# Editing an antibody Fv against a Sphingomonas GFA family protein

## The starting design

The starting design is an antibody Fv, a paired heavy and light variable domain, set against a GFA family protein from Sphingomonas.

Target sequence, possibly one domain of the protein: MTGGSCHCGTVRFTVPAPPVEVTECHCSICTKLGSLCCYYPPDQFAITQGEAELSIYQWGDRLLDFRFCSRCSAMIGWRIHPGLEEECYPGRVGAKVGVNARLIDGIDARTLPRRVIDGPPD

Starting Fv: VH: EVQLLESGGGLVQPGGSLRLSCAASGFDFLRRDMSWVRQAPGKGLEWVSAIKGMSGRTYYADSVKGRFTISRDNSKNTLYLQMNSLRAEDTAVYYCAKLLLLSGFPTFWGQGTLVTVSS VL: DIVMTQSPDSLAVSLGERATINCKSSQSLYDDWEELDALAWYQQKPGQPPKLLIYWASNRESGVPDRFSGSGSGTDFTLTISSLQAEDVAVYYCQQASKKPLTFGQGTKVEIK

The two are predicted to dock like this:
Amino acid sequence: MTGGSCHCGTVRFTVPAPPVEVTECHCSICTKLGSLCCYYPPDQFAITQGEAELSIYQWGDRLLDFRFCSRCSAMIGWRIHPGLEEECYPGRVGAKVGVNARLIDGIDARTLPRRVIDGPPD
Amino acid sequence: EVQLLESGGGLVQPGGSLRLSCAASGFDFLRRDMSWVRQAPGKGLEWVSAIKGMSGRTYYADSVKGRFTISRDNSKNTLYLQMNSLRAEDTAVYYCAKLLLLSGFPTFWGQGTLVTVSS
Amino acid sequence: DIVMTQSPDSLAVSLGERATINCKSSQSLYDDWEELDALAWYQQKPGQPPKLLIYWASNRESGVPDRFSGSGSGTDFTLTISSLQAEDVAVYYCQQASKKPLTFGQGTKVEIK
């Protein structure tokens, strides 16, 4: 298990292992965030502290919750909005959550192999 | 249980207009992208138009752009297709379709409504 | 526009035998974000609307029998019916959802030999 946190320490999380690759998404949201994403199965990502202190941002069709620390504004990641999981990934085991690799302990996400994608249009 | 019930088809002269309706139930219509797909008699499937759920952004095939308008009334769970300046080549069964979230795949199709454009 | 080409146009197969339908796209259908190919297969029986069989190239829709499977990637895709049943007589369409306008193959008619 590998930990991660926002800048102020209010929100903490775990993932099963540090990522070996990061994704730089060029969609309109991710460009503004400057995030470097990695992905995990939803059952392998856990907020261990500060879940009530998360703020949510949605855009477009509001299918994803982009989650931020409400105190320091660090972007934690995104998930499928609760209740839409089966509609977005019907019959698929291993739907994913996005995690901001910049927040993961013990790594420098900037030095990992980087995949660049255009991402979904607005 | 998902239901899509199209109506408004019929016989119309070239240059005329029709409005198709699709009454939706059994799913979260507000967030769901919707589409019209048509099939001319004895022919294959042709995508006509799509509308995003909450954003309401619309998309059209070149063959109908400027003549057809897709819209939705989320308070009535109803999708519409306003068809103006109809041509003989618009003759088809028009299907209302619910799309998979995060993609453009029709996952459920209505029974269709026939539009016949002839003199 | 992405052109979707199916082969064959028609296919006659004996009951219980394998039916194979190919679909080729004029451009790659790979979606970098989903890490999946934006390709679906539909079945249409006479007088009925199309029914979704396979989405994201290989994922079977709920309620679709196990004898239906999809495979392939990039520009080359295959629908396989491992043991054809009488109720599988229909026209089958592939469809890309990579770019608008969304486009369908011309269809493949499957019949009992």

Binder residues carry H: or L: for the heavy or light chain and are numbered sequentially along each. Residues without a prefix belong to the target. The structures here are modeled, and every binding effect is a prediction drawn from them, not a measurement.

CDR-H3 lies against Leu63 and the stretch from Glu87 to Pro90, where a short helix runs into a loop. Beside it, H:Arg32 forms a salt bridge with Glu87, and CDR-H2 meets the loop bearing Asp61 and Arg62. CDR-L1 reaches Trp78, Tyr89, Lys96 and the segment from Arg115 to Pro120.

Each step makes one edit to the running best and is compared with it.

## Step 1: H:Leu101 to Asp

H:Leu101, in CDR-H3, packs against Leu63, Glu87 and Cys88. Incorporating Asp is predicted to reduce affinity, so the starting design remains the running best.

The variant finds no reliable binding pose. A carboxylate probably suits neither the nonpolar surface of Leu63 and Cys88 nor the negative charge of Glu87.

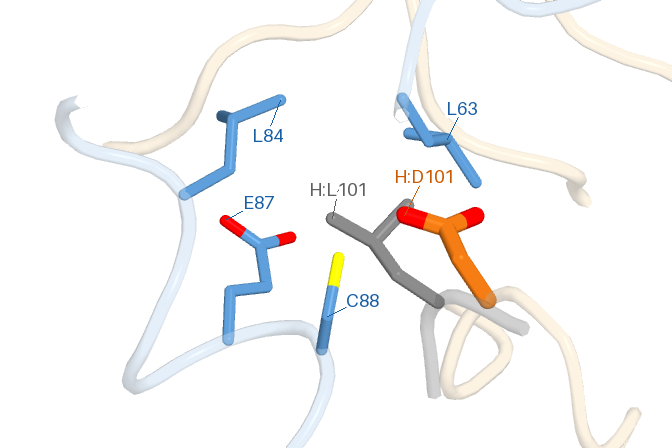
H:Leu101 to Asp near Leu63, Leu84, Glu87 and Cys88, with the old side chain gray, the new one orange and target residues blue. These views use one predicted model apiece and draw its polar contacts as dashes; a bond that most other predictions lack is treated as absent in the text.

## Step 2: H:Arg57 to Met

H:Arg57, in CDR-H2, only grazes Asp122. Met, placed in the running best, seems inconsequential for predicted binding and is not kept.

It makes no lasting contact with the target. The arginine's charge is apparently too peripheral to matter much.

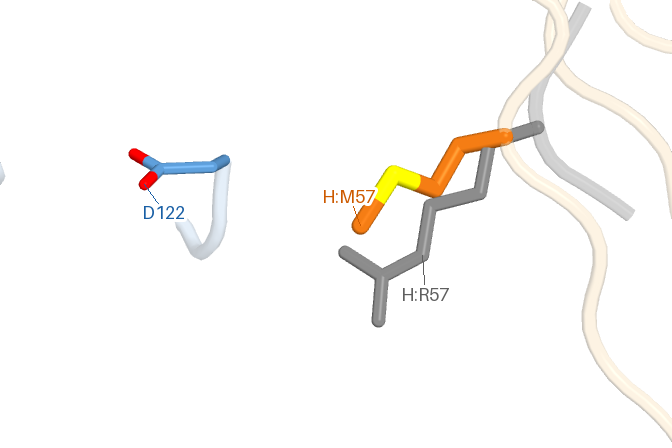
H:Arg57 to Met, shown with Asp122.

## Step 3: H:Leu101 to Pro

This edit replaces the leucine that rests on Leu63, Glu87 and Cys88. With Pro adopted, the binder is expected to bind more tightly, and the variant becomes the running best.

Proline packs on Glu87 and Cys88 but leaves Leu63 in this model. H:Ser55 picks up Gly60, while H:Leu102 loses Cys88 and L:Tyr55 stops packing on Pro90. Added contact is thus an unlikely explanation. Proline's ring restricts the backbone and may hold CDR-H3 in a shape that fits.

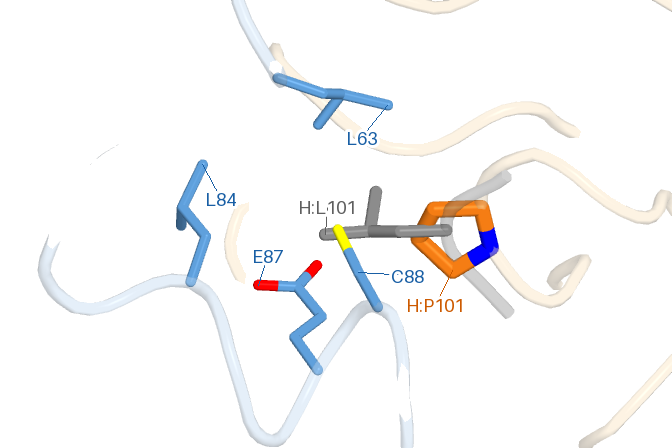
H:Leu101 to Pro, shown with Leu63, Leu84, Glu87 and Cys88.

## Step 4: H:Met54 to Trp

H:Met54, in CDR-H2, packs on Asp61 and Arg62 and makes a backbone hydrogen bond to Asp61. For the Trp variant, computed affinity holds about steady, so Met stays.

Tryptophan keeps the packing but not the hydrogen bond. H:Leu102 regains Cys88, L:Trp33 gains Leu64, and H:Ser55 leaves Gly60. This spot seems open enough to accept a large ring without rewarding it.

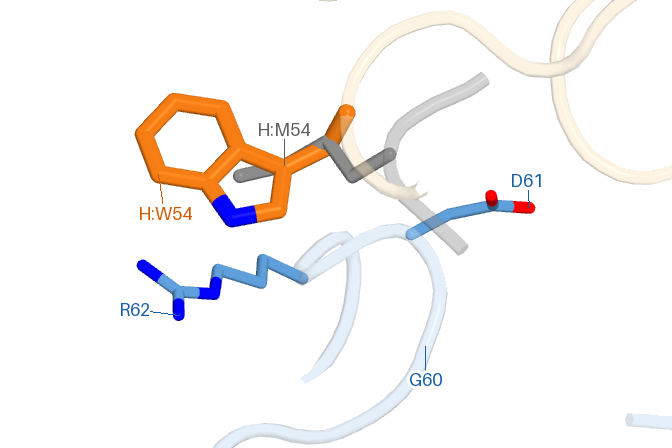
H:Met54 to Trp, shown with Gly60, Asp61 and Arg62.

## Step 5: H:Met54 to Leu

The same methionine, lying on Asp61 and Arg62, now gives way to a branched side chain. Predicted affinity is essentially unaltered, and the edit is set aside.

Leucine also packs on both residues, again without the hydrogen bond or the H:Ser55 contact with Gly60. Three different hydrophobic shapes fare alike, suggesting a loose fit here.

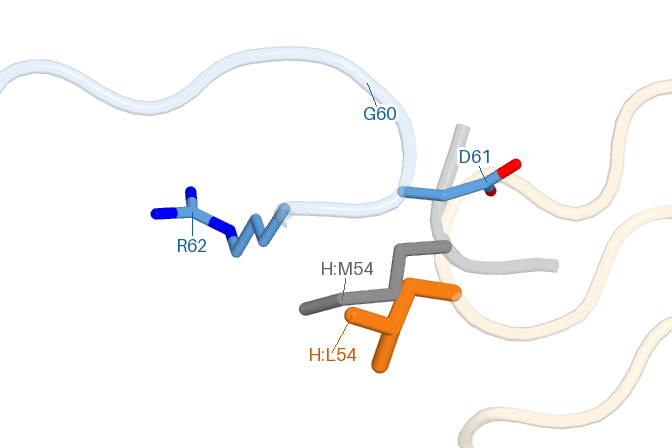
H:Met54 to Leu, shown with Gly60, Asp61 and Arg62.

## Step 6: L:Trp33 to Ile

L:Trp33, in CDR-L1, packs against Trp78, Ile117 and Pro120 and makes a backbone hydrogen bond to Lys96. With Ile present, the binder's hold is predicted to loosen, so Trp stays.

No dependable pose emerges. Isoleucine is hydrophobic too, but it probably cannot span the residues that the broad, flat indole ring covers.

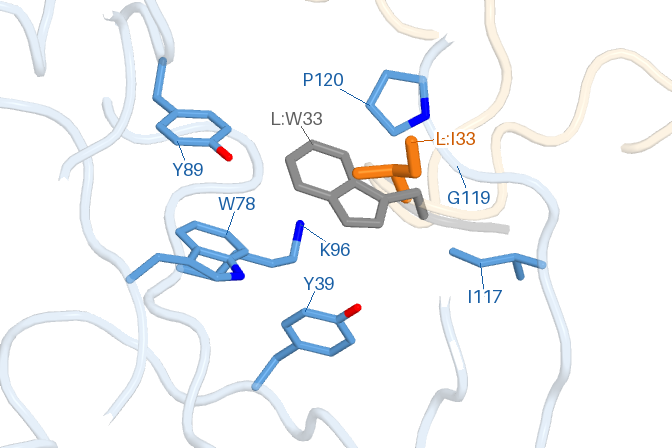
L:Trp33 to Ile, shown with target residues including Trp78, Lys96, Ile117 and Pro120.

## Step 7: H:Arg57 to Lys

H:Arg57 has only its glancing contact with Asp122. Incorporating Lys is not expected to alter affinity appreciably, and the running best stands.

Lysine skims Asp122 in the same way, while H:Ser55 loses Gly60. Keeping the charge does no better than removing it, as fits a position on the rim.

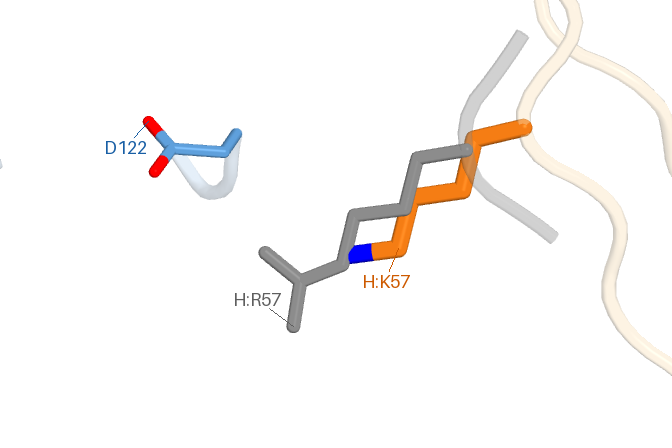
H:Arg57 to Lys, shown with Asp122.

## Step 8: H:Thr107 to Arg

H:Thr107, in CDR-H3, has no consistent contact with the target. Arg appears strongly favorable to predicted binding and joins H:Pro101 in the running best.

The arginine packs on Pro90, and the pose shifts. H:Arg31 moves from Leu84 onto Asp61 and Arg62, despite sharing the latter's charge. H:Met54 leaves Arg62, and H:Ser55 leaves Gly60.

The longer side chain probably reaches surface that threonine cannot. Its charge may also suit the nearby Glu86 and Glu87, though no salt bridge appears. The new contact's contribution cannot be separated from that of the shift.

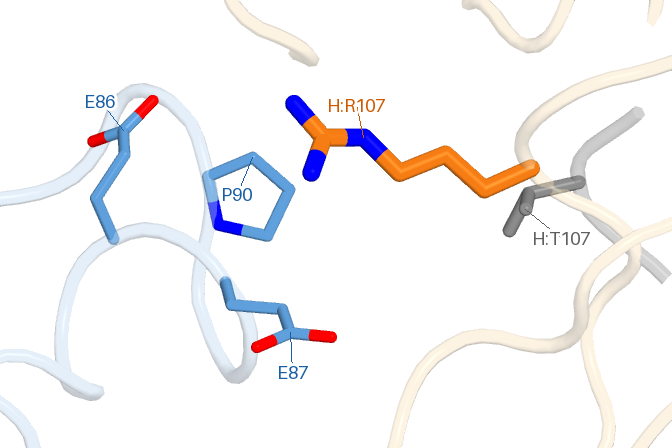
H:Thr107 to Arg, shown with Glu86, Glu87 and Pro90.

## Step 9: L:Leu36 to Ile

L:Leu36, in CDR-L1, just brushes Arg92. The Ile variant is predicted to bind much as before and is not carried forward.

Isoleucine has no persistent target contact. L:Trp33 loses Leu64 and L:Glu35 loses a salt bridge with Lys96, so neither contact seems essential.

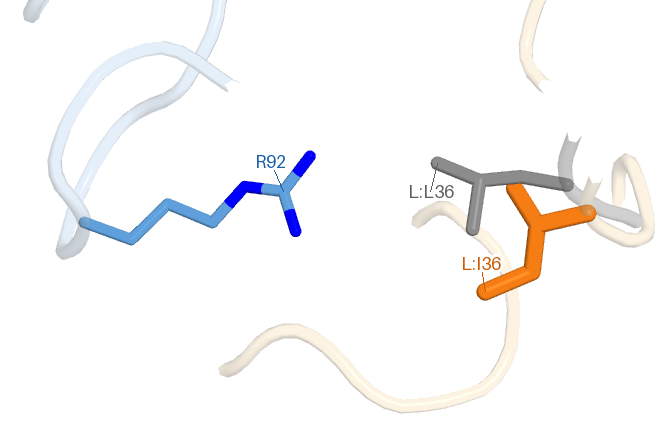
L:Leu36 to Ile, shown with Arg92.

## Step 10: L:Asp32 to Ser

L:Asp32, in CDR-L1, makes a backbone hydrogen bond to Arg115 and packs on Ile117. For the Ser variant, modeled affinity holds roughly steady, and Asp remains.

Serine preserves both interactions. Placement against this target strand probably matters more than the negative charge.

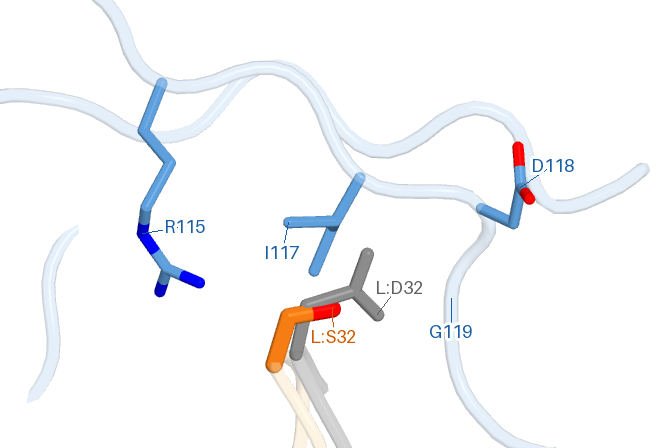
L:Asp32 to Ser, shown with Arg115, Ile117, Asp118 and Gly119.

## Step 11: H:Leu100 to Phe

H:Leu100, in CDR-H3, packs on Pro90. Predicted affinity with Phe is severely compromised, so Leu is retained.

Phenylalanine still touches Pro90, but H:Arg107 no longer does. H:Arg31 loses Asp61 and L:Trp33 loses Leu64, while H:Met54 regains Arg62. The larger ring may crowd out the arginine and disturb the seating reached in step 8.

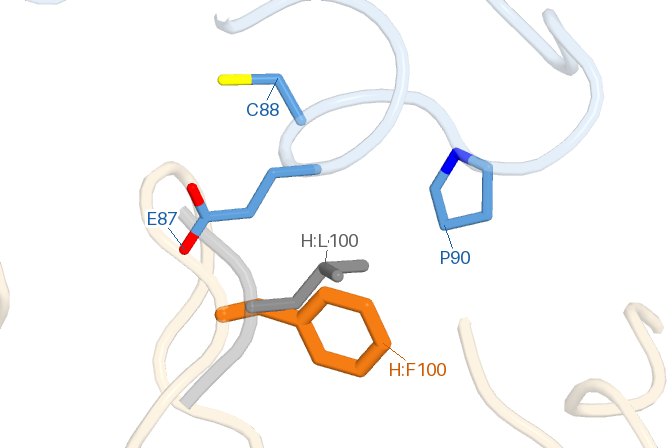
H:Leu100 to Phe, shown with Glu87, Cys88 and Pro90.

## Step 12: H:Arg32 to Gly

H:Arg32, in CDR-H1, packs on Glu87 and forms a salt bridge with it. With Gly present, the binder's grip is expected to stay about the same, and the edit is not adopted.

Glycine makes no stable contact, and L:Ser62 loses a hydrogen bond to Glu86. However, H:Arg31 rearranges. It trades packing on Asp61 for a hydrogen bond to that residue's backbone, settles on Leu63 and Leu84, and escapes the like charge of Arg62. This may offset the missing salt bridge.

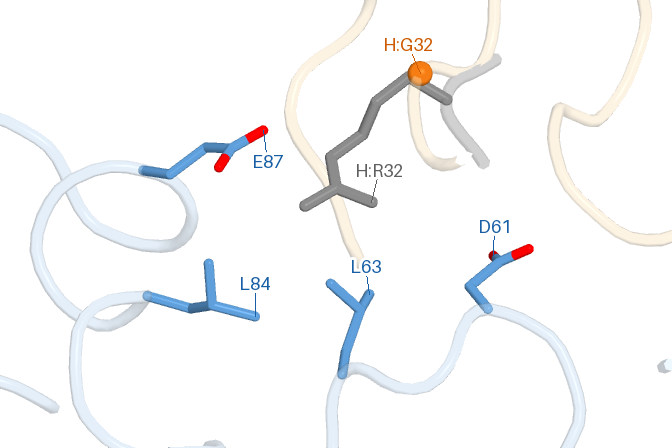
H:Arg32 to Gly, shown with Asp61, Leu63, Leu84 and Glu87.

## Step 13: H:Arg32 to Lys

The arginine paired with Glu87 is now swapped for another cation. Incorporating Lys is predicted to reduce affinity, so Arg stays.

Lysine keeps both the packing and the salt bridge, but H:Arg31 loses its packing on Asp61 and Arg62 and gains nothing. Read alongside glycine, this suggests that how the neighboring arginine settles matters more than the salt bridge itself.

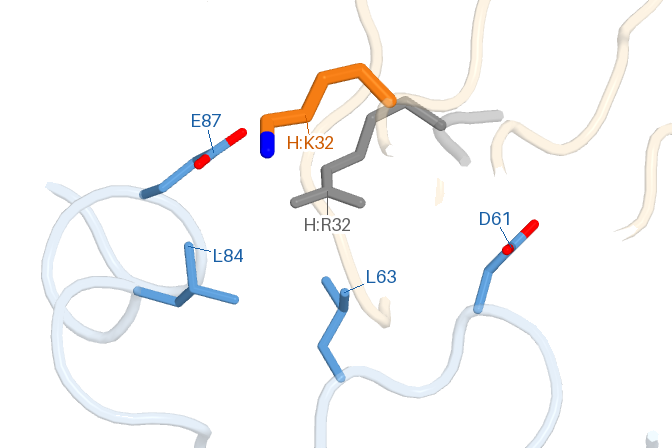
H:Arg32 to Lys, shown with Asp61, Leu63, Leu84 and Glu87.

## Step 14: L:Glu34 to Gln

L:Glu34, in CDR-L1, packs on Tyr89 and hydrogen-bonds to it. Gln appears favorable to predicted binding and enters the running best.

The hydrogen bond survives, but the packing does not. H:Leu102 also leaves Tyr89, and L:Ser62 loses hydrogen bonds to Glu86 and the Gly91 backbone. These losses do not explain the gain. One possibility is that a neutral amide costs less to shield from water than a carboxylate.

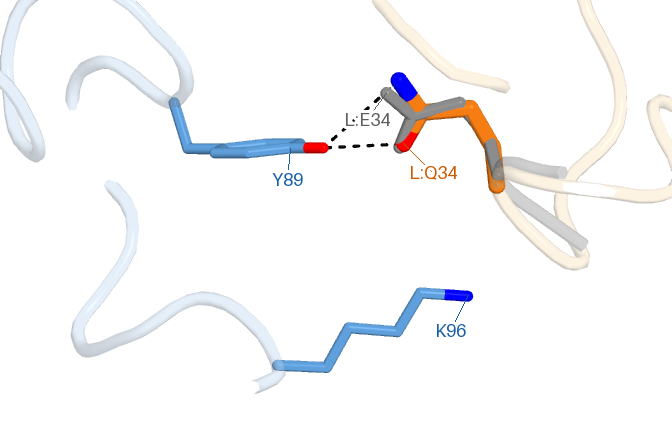
L:Glu34 to Gln, shown with Tyr89 and Lys96.

## Step 15: H:Pro101 to Ile

In the running best, H:Pro101 packs on Leu63, Glu87 and Cys88. The Ile variant is predicted to bind far more loosely, so Pro remains.

Isoleucine touches the same residues, yet H:Arg107 loses Pro90 and H:Arg31 loses Asp61, as in step 11. Several gains fail to compensate, including H:Met54 packing on Asp61 and an H:Lys52 salt bridge to it. With proline outdoing both leucine and isoleucine, loop shape probably counts for more here than hydrophobic bulk.

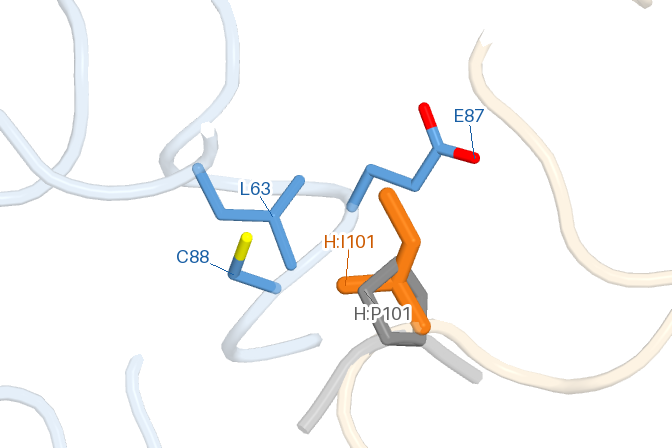
H:Pro101 to Ile, shown with Leu63, Glu87 and Cys88.

## The final design

The best design overall carries H:Leu101 to Pro, H:Thr107 to Arg and L:Glu34 to Gln. It is predicted to bind far better than the start, and its interface is modeled with confidence.

Final Fv: VH: EVQLLESGGGLVQPGGSLRLSCAASGFDFLRRDMSWVRQAPGKGLEWVSAIKGMSGRTYYADSVKGRFTISRDNSKNTLYLQMNSLRAEDTAVYYCAKLLPLSGFPRFWGQGTLVTVSS VL: DIVMTQSPDSLAVSLGERATINCKSSQSLYDDWQELDALAWYQQKPGQPPKLLIYWASNRESGVPDRFSGSGSGTDFTLTISSLQAEDVAVYYCQQASKKPLTFGQGTKVEIK

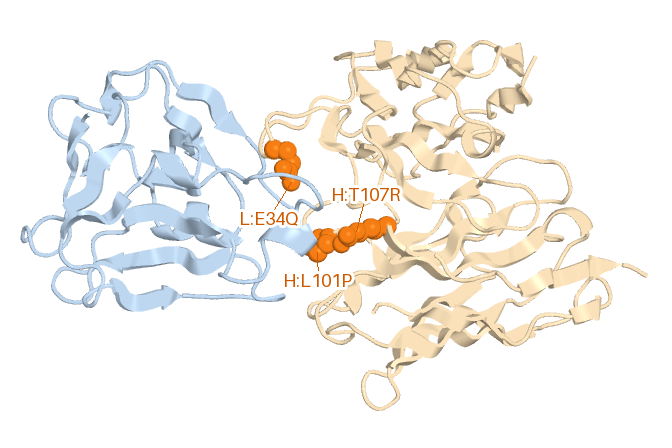
The final complex, with the target pale blue, the binder pale orange and the side chains that differ from the start as orange spheres.

## What this target wants from a binder

The predictions favor a closely fitted CDR-H3 against Leu63 and Glu87 through Pro90. That means proline at H:101, leucine rather than a larger ring at H:100, and arginine at H:107 reaching Pro90. Both large predicted losses coincide with that arginine leaving Pro90.

On the light chain, they favor tryptophan at L:33, spanning Trp78, Ile117 and Pro120, and a neutral amide at L:34 that hydrogen-bonds to Tyr89. In the final model, L:Tyr55 also holds Tyr89 and Pro90, while L:Glu35 pairs with Lys96 and Arg115, though neither position was varied.

H:54, H:57, L:32 and L:36 tolerate the replacements tried, and H:32 accepts arginine or glycine. The predictions argue against Asp or Ile at H:101, Phe at H:100, Ile at L:33 and Lys at H:32. Several of these keep the old residue's contacts while disturbing others, so each edit is best judged across the whole interface.